The target is an HTH hxlR-type domain-containing protein.

Target sequence: MKKNNEIEANVFIKVCPSRDVISRLSGKWTILILALLKDSPKRFNQIKKEIEGISQKVLTENLRSLERDGLVSRKVYTQSTLRVEYNTTSESKELLKIIKQLTNWSEQNWLKLKRNNELHDANNSRSL

Starting nanobody (VHH), numbered sequentially along the chain: QLQLVESGGGLVQPGGSLRLSCEASGFTVEDYIMAWYRQAPGKQRELVAFILEDGRTGYADSVKGRFTISRDNAKNTVYLQMNSLRPEDTAIYYCAKINDDYPSRDYDYWGKGTPVTVSS

Computed backbone of the complex, before any changes:
Amino acid sequence: MKKNNEIEANVFIKVCPSRDVISRLSGKWTILILALLKDSPKRFNQIKKEIEGISQKVLTENLRSLERDGLVSRKVYTQSTLRVEYNTTSESKELLKIIKQLTNWSEQNWLKLKRNNELHDANNSRSL
Amino acid sequence: QLQLVESGGGLVQPGGSLRLSCEASGFTVEDYIMAWYRQAPGKQRELVAFILEDGRTGYADSVKGRFTISRDNAKNTVYLQMNSLRPEDTAIYYCAKINDDYPSRDYDYWGKGTPVTVSS
């Protein structure tokens, strides 16, 4: 609950703006882009190369959305070389901690989840 | 093979207009930062305009409001519309594909250039 907000935020209410925030930030590409940029600033083609399978259209849309939300900044260098870098902002600091926890959990648990998937699929092929 | 072919340069009177074209082959212009640079005799090559992968553009202060960069992705071509031309716009104009994986212009790819002369 925000002390200065007369309307209490609730992510389970369809018309609540906080539900839109959850929807934008829970996409796999959004999470991967933020996780990648947490470590260092990157150029567009670096991001596209390091996140295998992302199309240019999807990367463009995600970066523009993140920039509009103030979670990613874009800096253009024109002095000696023309370069554009993307970086996280201070406003993303707490979100990046949450994303770090999510990626750590995923990296530590992927094998367990794979085994559970295989057990589930084997049981379903027997259920006829 | 990569190739950039500039065209549309020439002699024009002050206040006139030219449209430069940069036709690319060997890569897709939409995937890269594309730029126009110019070099007057005895001067360093300078940035004129750029268009980013997401379509956002930028301009040198000396050309803002007079020049417009654009691209036609179907033709794999980048344009520079130059209006209200001045004698100080006289230069060889170069199209460039920016390799933003590296901090050095040595890795950018350059066209051969098209000369523009603004003279009464």
């Amino acid at each position: 609950m925000k002390k200065n907000n007369e309307i209490e935020a609730n992510v389970f209410i369809k018309v609540c703006p906080s539900r839109d925030v959850i929807s934008r930030l829970s996409g796999k590409w959004t999470i991967l882009i933020l996780a990648l940029l947490k470590d260092s600033p990157k150029r567009f083609n670096q991001i596209k190369k390091e996140i295998e399978g992302i199309s240019q259209k999807v990367l463009t849309e995600n970066l523009r959305s993140l920039e509009r939300d103030g979670l990613v900044s874009r800096k253009v260098y024109t002095q000696s070389t023309l370069r554009v870098e993307y970086n996280t902002t201070s406003e993303s600091k707490e979100l990046l901690k949450i994303i770090k926890q999510l990626t750590n959990w995923s990296e530590q648990n992927w094998l367990k989840l794979k085994r559970n998937n295989e057990l589930h699929d084997a049981n379903n092929s027997r259920s006829l | 093979q990569l190739q950039l072919v500039e065209s549309g340069g020439g002699l024009v009177q002050p206040g006139g207009s030219l449209r430069l074209s940069c036709e690319a082959s060997g890569f897709t212009v939409e995937d890269y930062i594309m730029a126009w640079y110019r070099q007057a005799p005895g001067k360093q090559r300078e940035l004129v305009a750029f268009i980013l992968e997401d379509g956002r553009t930028g301009y040198a202060d000396s050309v803002k409001g007079r020049f417009t960069i654009s691209r036609d992705n179907a033709k794999n071509t980048v344009y520079l519309q130059m209006n209200s031309l001045r004698p100080e716009d006289t230069a060889i104009y170069y199209c460039a594909k920016i390799n933003d994986d590296y901090p050095s212009r040595d890795y950018d790819y350059w066209g051969k250039g098209t000369p523009v002369t603004v003279s009464s």

Every structure and effect on binding described here is computed, with outcomes drawn from an interface score rather than an experiment.

## Mutant 1: R56K

What does R56K, in the binder's CDR2, do to predicted binding? Very little, so the starting design remains the reference, the best design so far. Lysine keeps the positive charge, but neither version docks reliably enough for contacts to be compared.

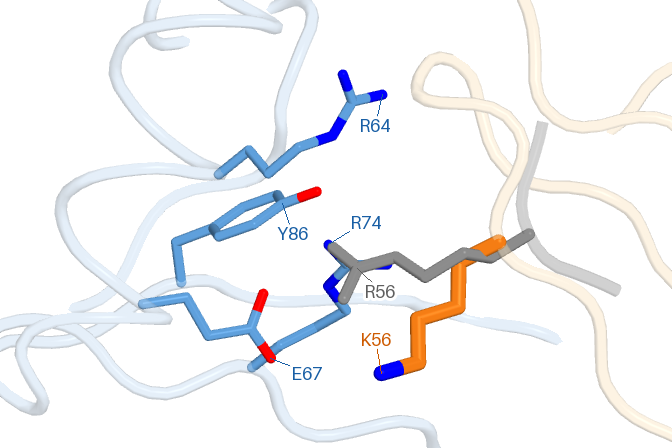
R56K, with the old side chain in gray, the new in orange, and target Arg64, Glu67, Arg74 and Tyr86 in blue. Only one of the repeated predictions is pictured each time, with dashes for its possible hydrogen bonds; the discussion ignores those that don't recur across predictions.

## Mutant 2: N99D

How does N99D, which turns a CDR3 amide into an acid, fare? It is level with the reference by the score and is not kept. Asp99 only grazes target Arg43, forming no salt bridge despite their opposite charges.

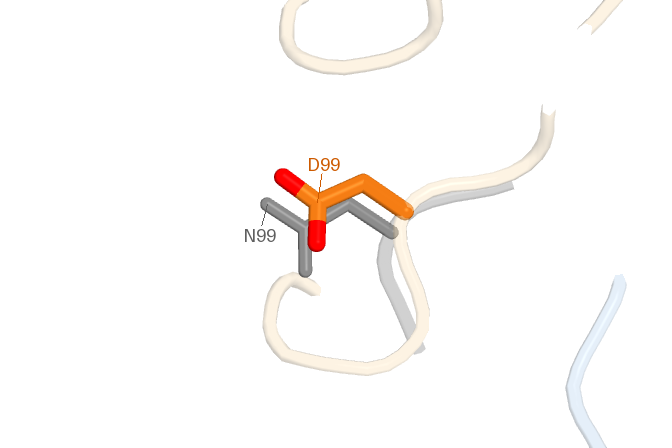
N99D, with no target residue near enough to draw.

## Mutant 3: Y32S and F50E

What follows from combining Y32S in CDR1 with F50E in CDR2? The mutant is predicted to bind worse and is dropped. Two aromatic rings give way to polar groups, but with both poses uncertain, contacts cannot explain the loss or assign it to either mutation.

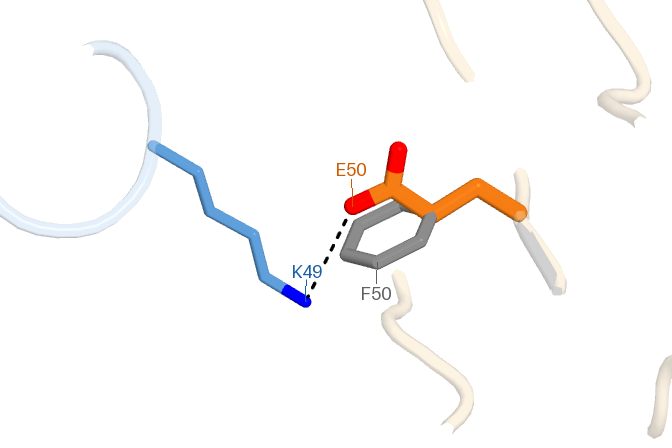
F50E near target Lys49, with the old binder laid onto the new pose.

## Mutant 4: D31G

Does removing a CDR1 side chain through D31G matter? Yes: this mutant is expected to be a stronger binder and becomes the reference. The nanobody now takes a defined pose, with the Gly31 backbone hydrogen-bonded to target Asn45. Glycine's flexibility, or the removal of a charge, may help the loop settle.

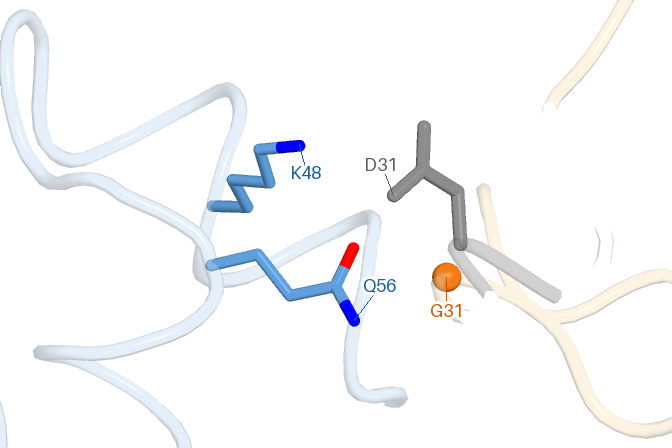
D31G with target Lys48 and Gln56.

## Mutant 5: I98L

What is the effect of I98L in CDR3? The result is inferior by the score, so Ile98 stays. Isoleucine rests against target Leu82, whereas the leucine version has no reliable placement. Both are hydrophobic and equal in size, which suggests that the position of the branch matters.

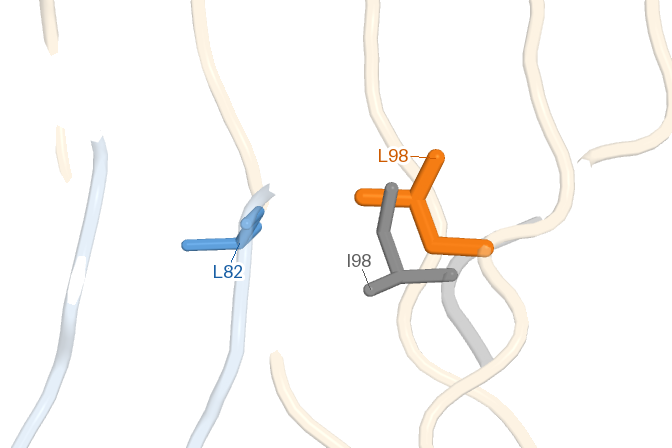
I98L with target Leu82.

## Mutant 6: E53Q

How does the design respond to E53Q in CDR2? It is predicted to bind far better, and the reference now carries D31G and E53Q. Gln53 lies against target Phe44, as Glu53 did. Elsewhere, binder Leu52 gains contact with target Arg74, while binder Ile33 loses contact with target Leu82. A plausible reason for the gain is that a neutral amide costs less to bury beside an aromatic ring than a carboxylate does.

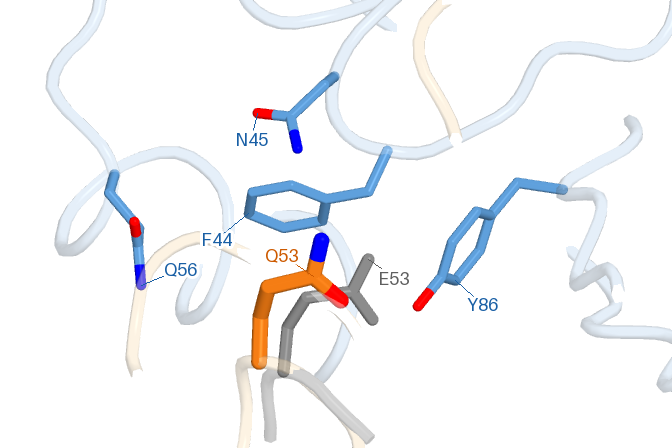
E53Q with target Phe44, Asn45, Gln56 and Tyr86.

## Mutant 7: G31D and N99D

What happens when G31D in CDR1 accompanies N99D in CDR3? The pair is expected to give a weaker binder and is set aside. Asp31 keeps the backbone hydrogen bond to target Asn45, but position 99 trades its backbone bond to target Arg43 for glancing contact with Arg43 and Arg83. Binder Asp100 loses its backbone pairing with target Asn45, although binder Asp108 gains a salt bridge to target Arg83. The lost bonds may outweigh that bridge, but neither mutation is tested alone on this reference.

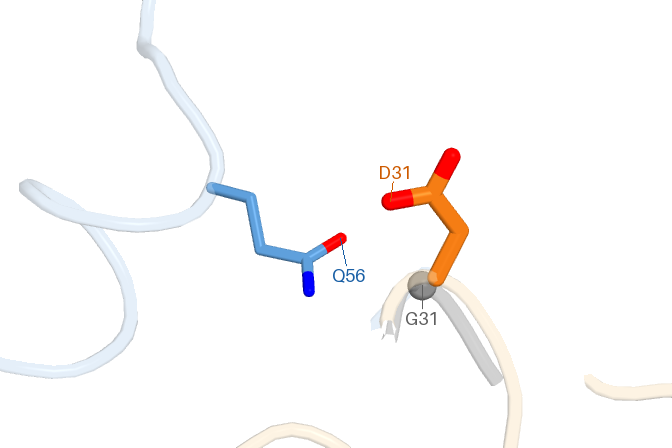
G31D with target Gln56.

## Mutant 8: R105T

Does R105T, which shortens and neutralizes a CDR3 side chain, change the prediction? Not appreciably, and the reference stands. Arg105 leans on target Thr81, while Thr105 has no lasting partner, so that contact appears dispensable.

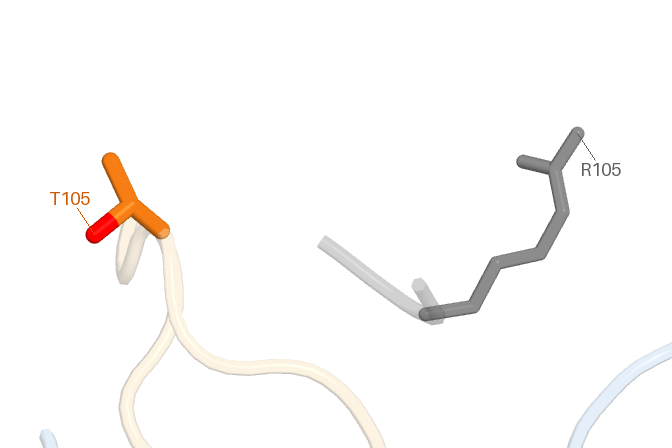
R105T, with the old binder laid onto the new pose and no target residue within drawing range.

## Mutant 9: D100N and R105Y

How do the CDR3 mutations D100N and R105Y perform together? The mutant is predicted to bind worse, and neither is retained. Asp100 contacts target Arg43 and Asn45, pairs its backbone with those of Asn45 and Gln46, and also hydrogen-bonds to Asn45. Asn100 instead sits against target Arg43 and Arg83 and bonds to the Val84 backbone. Tyr105 loses the contact with target Thr81. Since R105T tolerates that loss, the rearrangement at position 100 is the likelier cause, though tyrosine may have its own cost.

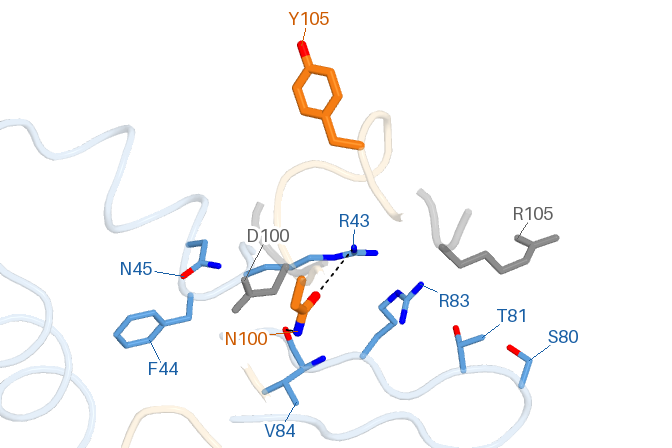
D100N and R105Y with target residues including Arg43, Asn45, Thr81, Arg83 and Val84.

## Mutant 10: S104G

What comes of S104G in CDR3? Predicted binding is about the same, so serine stays. Ser104 merely brushes target Arg43 and glycine makes no persistent contact, so there seems to be little to lose.

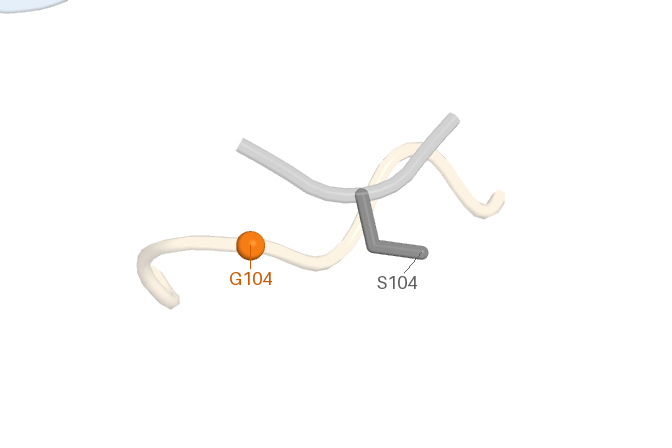
S104G, with the old binder superimposed on the new pose and no target residue close enough to show.

## Mutant 11: L52Y and Y102L

Where does L52Y in CDR2, paired with Y102L in CDR3, leave the design? It is inferior by the score, and the reference holds. Tyr52 keeps leucine's contact with target Arg74 and also reaches Val84, while position 102 still only skims target Arg43 and Lys49. Binder Tyr37 gains a hydrogen bond to the target Leu82 backbone, and binder Asp54 a salt bridge to Arg74. However, binder Leu47 and Phe50 lose their packing against target Leu82 and Val76, respectively. The bulkier Tyr52 may disturb this hydrophobic patch, but its effect is not isolated.

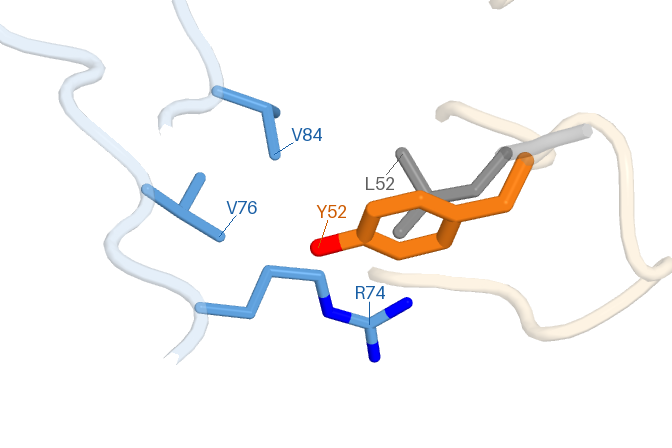
L52Y with target Arg74, Val76 and Val84.

## Mutant 12: P103G

Does loosening the CDR3 backbone with P103G make a difference? The mutant is expected to bind about as well as the reference and is not adopted. Proline's faint contact with target Arg43 disappears, and neither that contact nor the ring's rigidity seems essential.

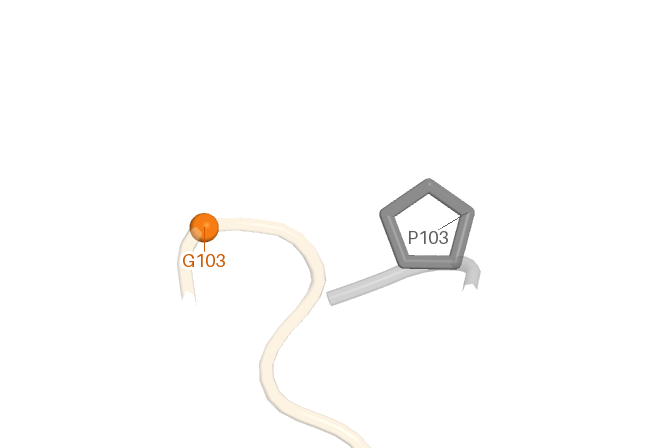
P103G, with the old binder laid onto the new pose and no target residue near enough to draw.

## Mutant 13: Y102E

What does an acid in CDR3, introduced by Y102E, bring? The score is essentially unchanged, and so the reference stays. Tyr102 is only marginally in touch with target Arg43 and Lys49, and Glu102 holds on to neither. The bond from binder Tyr37 to the target Leu82 backbone appears again, without evident benefit.

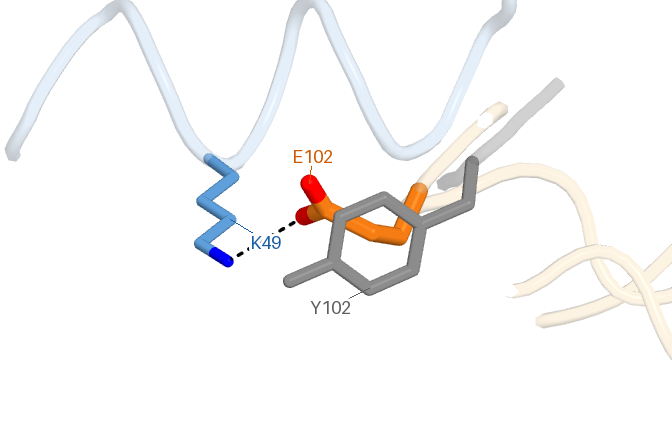
Y102E with target Lys49.

## Mutant 14: L52D and Y102D

How does the combination of L52D in CDR2 and Y102D in CDR3 compare? It is superior by the score and becomes the reference. Asp52 forms a salt bridge with target Arg74, where leucine offered only packing. Asp102 just grazes target Arg43, and binder Tyr37 bonds to the target Leu82 backbone. Because that bond also appears in mutants that bring no gain, the salt bridge is the more convincing explanation, although neither mutation is tested alone.

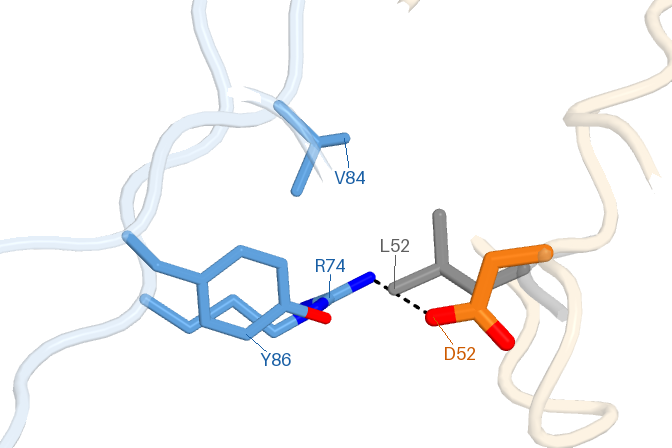
L52D with target Arg74, Val84 and Tyr86.

## Mutant 15: D101T

What results from removing a CDR3 charge with D101T? The mutant is predicted to bind much as before and is not carried forward. Threonine rests against target Asn45 just as aspartate does, suggesting that this contact needs no charge.

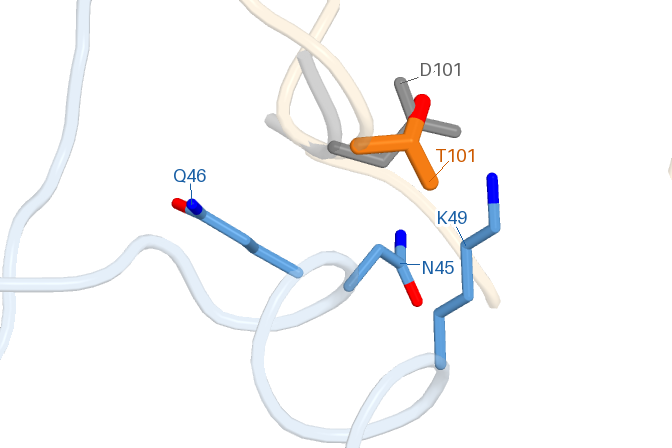
D101T with target Asn45, Gln46 and Lys49.

## What the predictions favor

The best design overall is mutant 14, which carries D31G, L52D, E53Q and Y102D. Its interface is modelled with confidence, and it is expected to be a far stronger binder than the starting nanobody.

Final sequence: QLQLVESGGGLVQPGGSLRLSCEASGFTVEGYIMAWYRQAPGKQRELVAFIDQDGRTGYADSVKGRFTISRDNAKNTVYLQMNSLRPEDTAIYYCAKINDDDPSRDYDYWGKGTPVTVSS

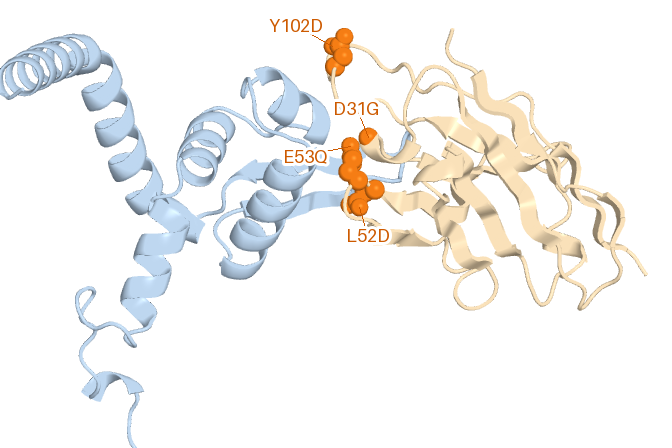
The final complex, with the target in pale blue, the binder in pale orange and side chains that differ from the start as orange spheres.

The predictions favor glycine at binder position 31 and neutral glutamine at 53, against target Phe44. They also favor acids that pair directly with target arginines: binder Asp52 with Arg74, Asp54 with Arg64, and Asp106 and Asp108 with Arg83. Binder Arg56 adds a salt bridge to target Glu67. Support for these pairs comes mainly from the modelled structure.

Hydrophobic side chains cover the target's nonpolar patch: binder Leu47, Phe50 and Ile98 meet Leu82, Phe50 also meets Val76, and Ile33 meets Val84. In CDR3, Asn99 and Asp100 supply backbone hydrogen bonds to target Arg43, Asn45 and Gln46, whereas positions 101 to 105 each tolerate the single mutation tried.

The predictions argue against aspartate at binder position 31, glutamate at 53 and leucine at 98. Less certainly, because the mutations come in pairs, they discourage removing the aromatic rings at 32 and 50, placing tyrosine at 52, or disturbing the backbone bonds at 99 and 100.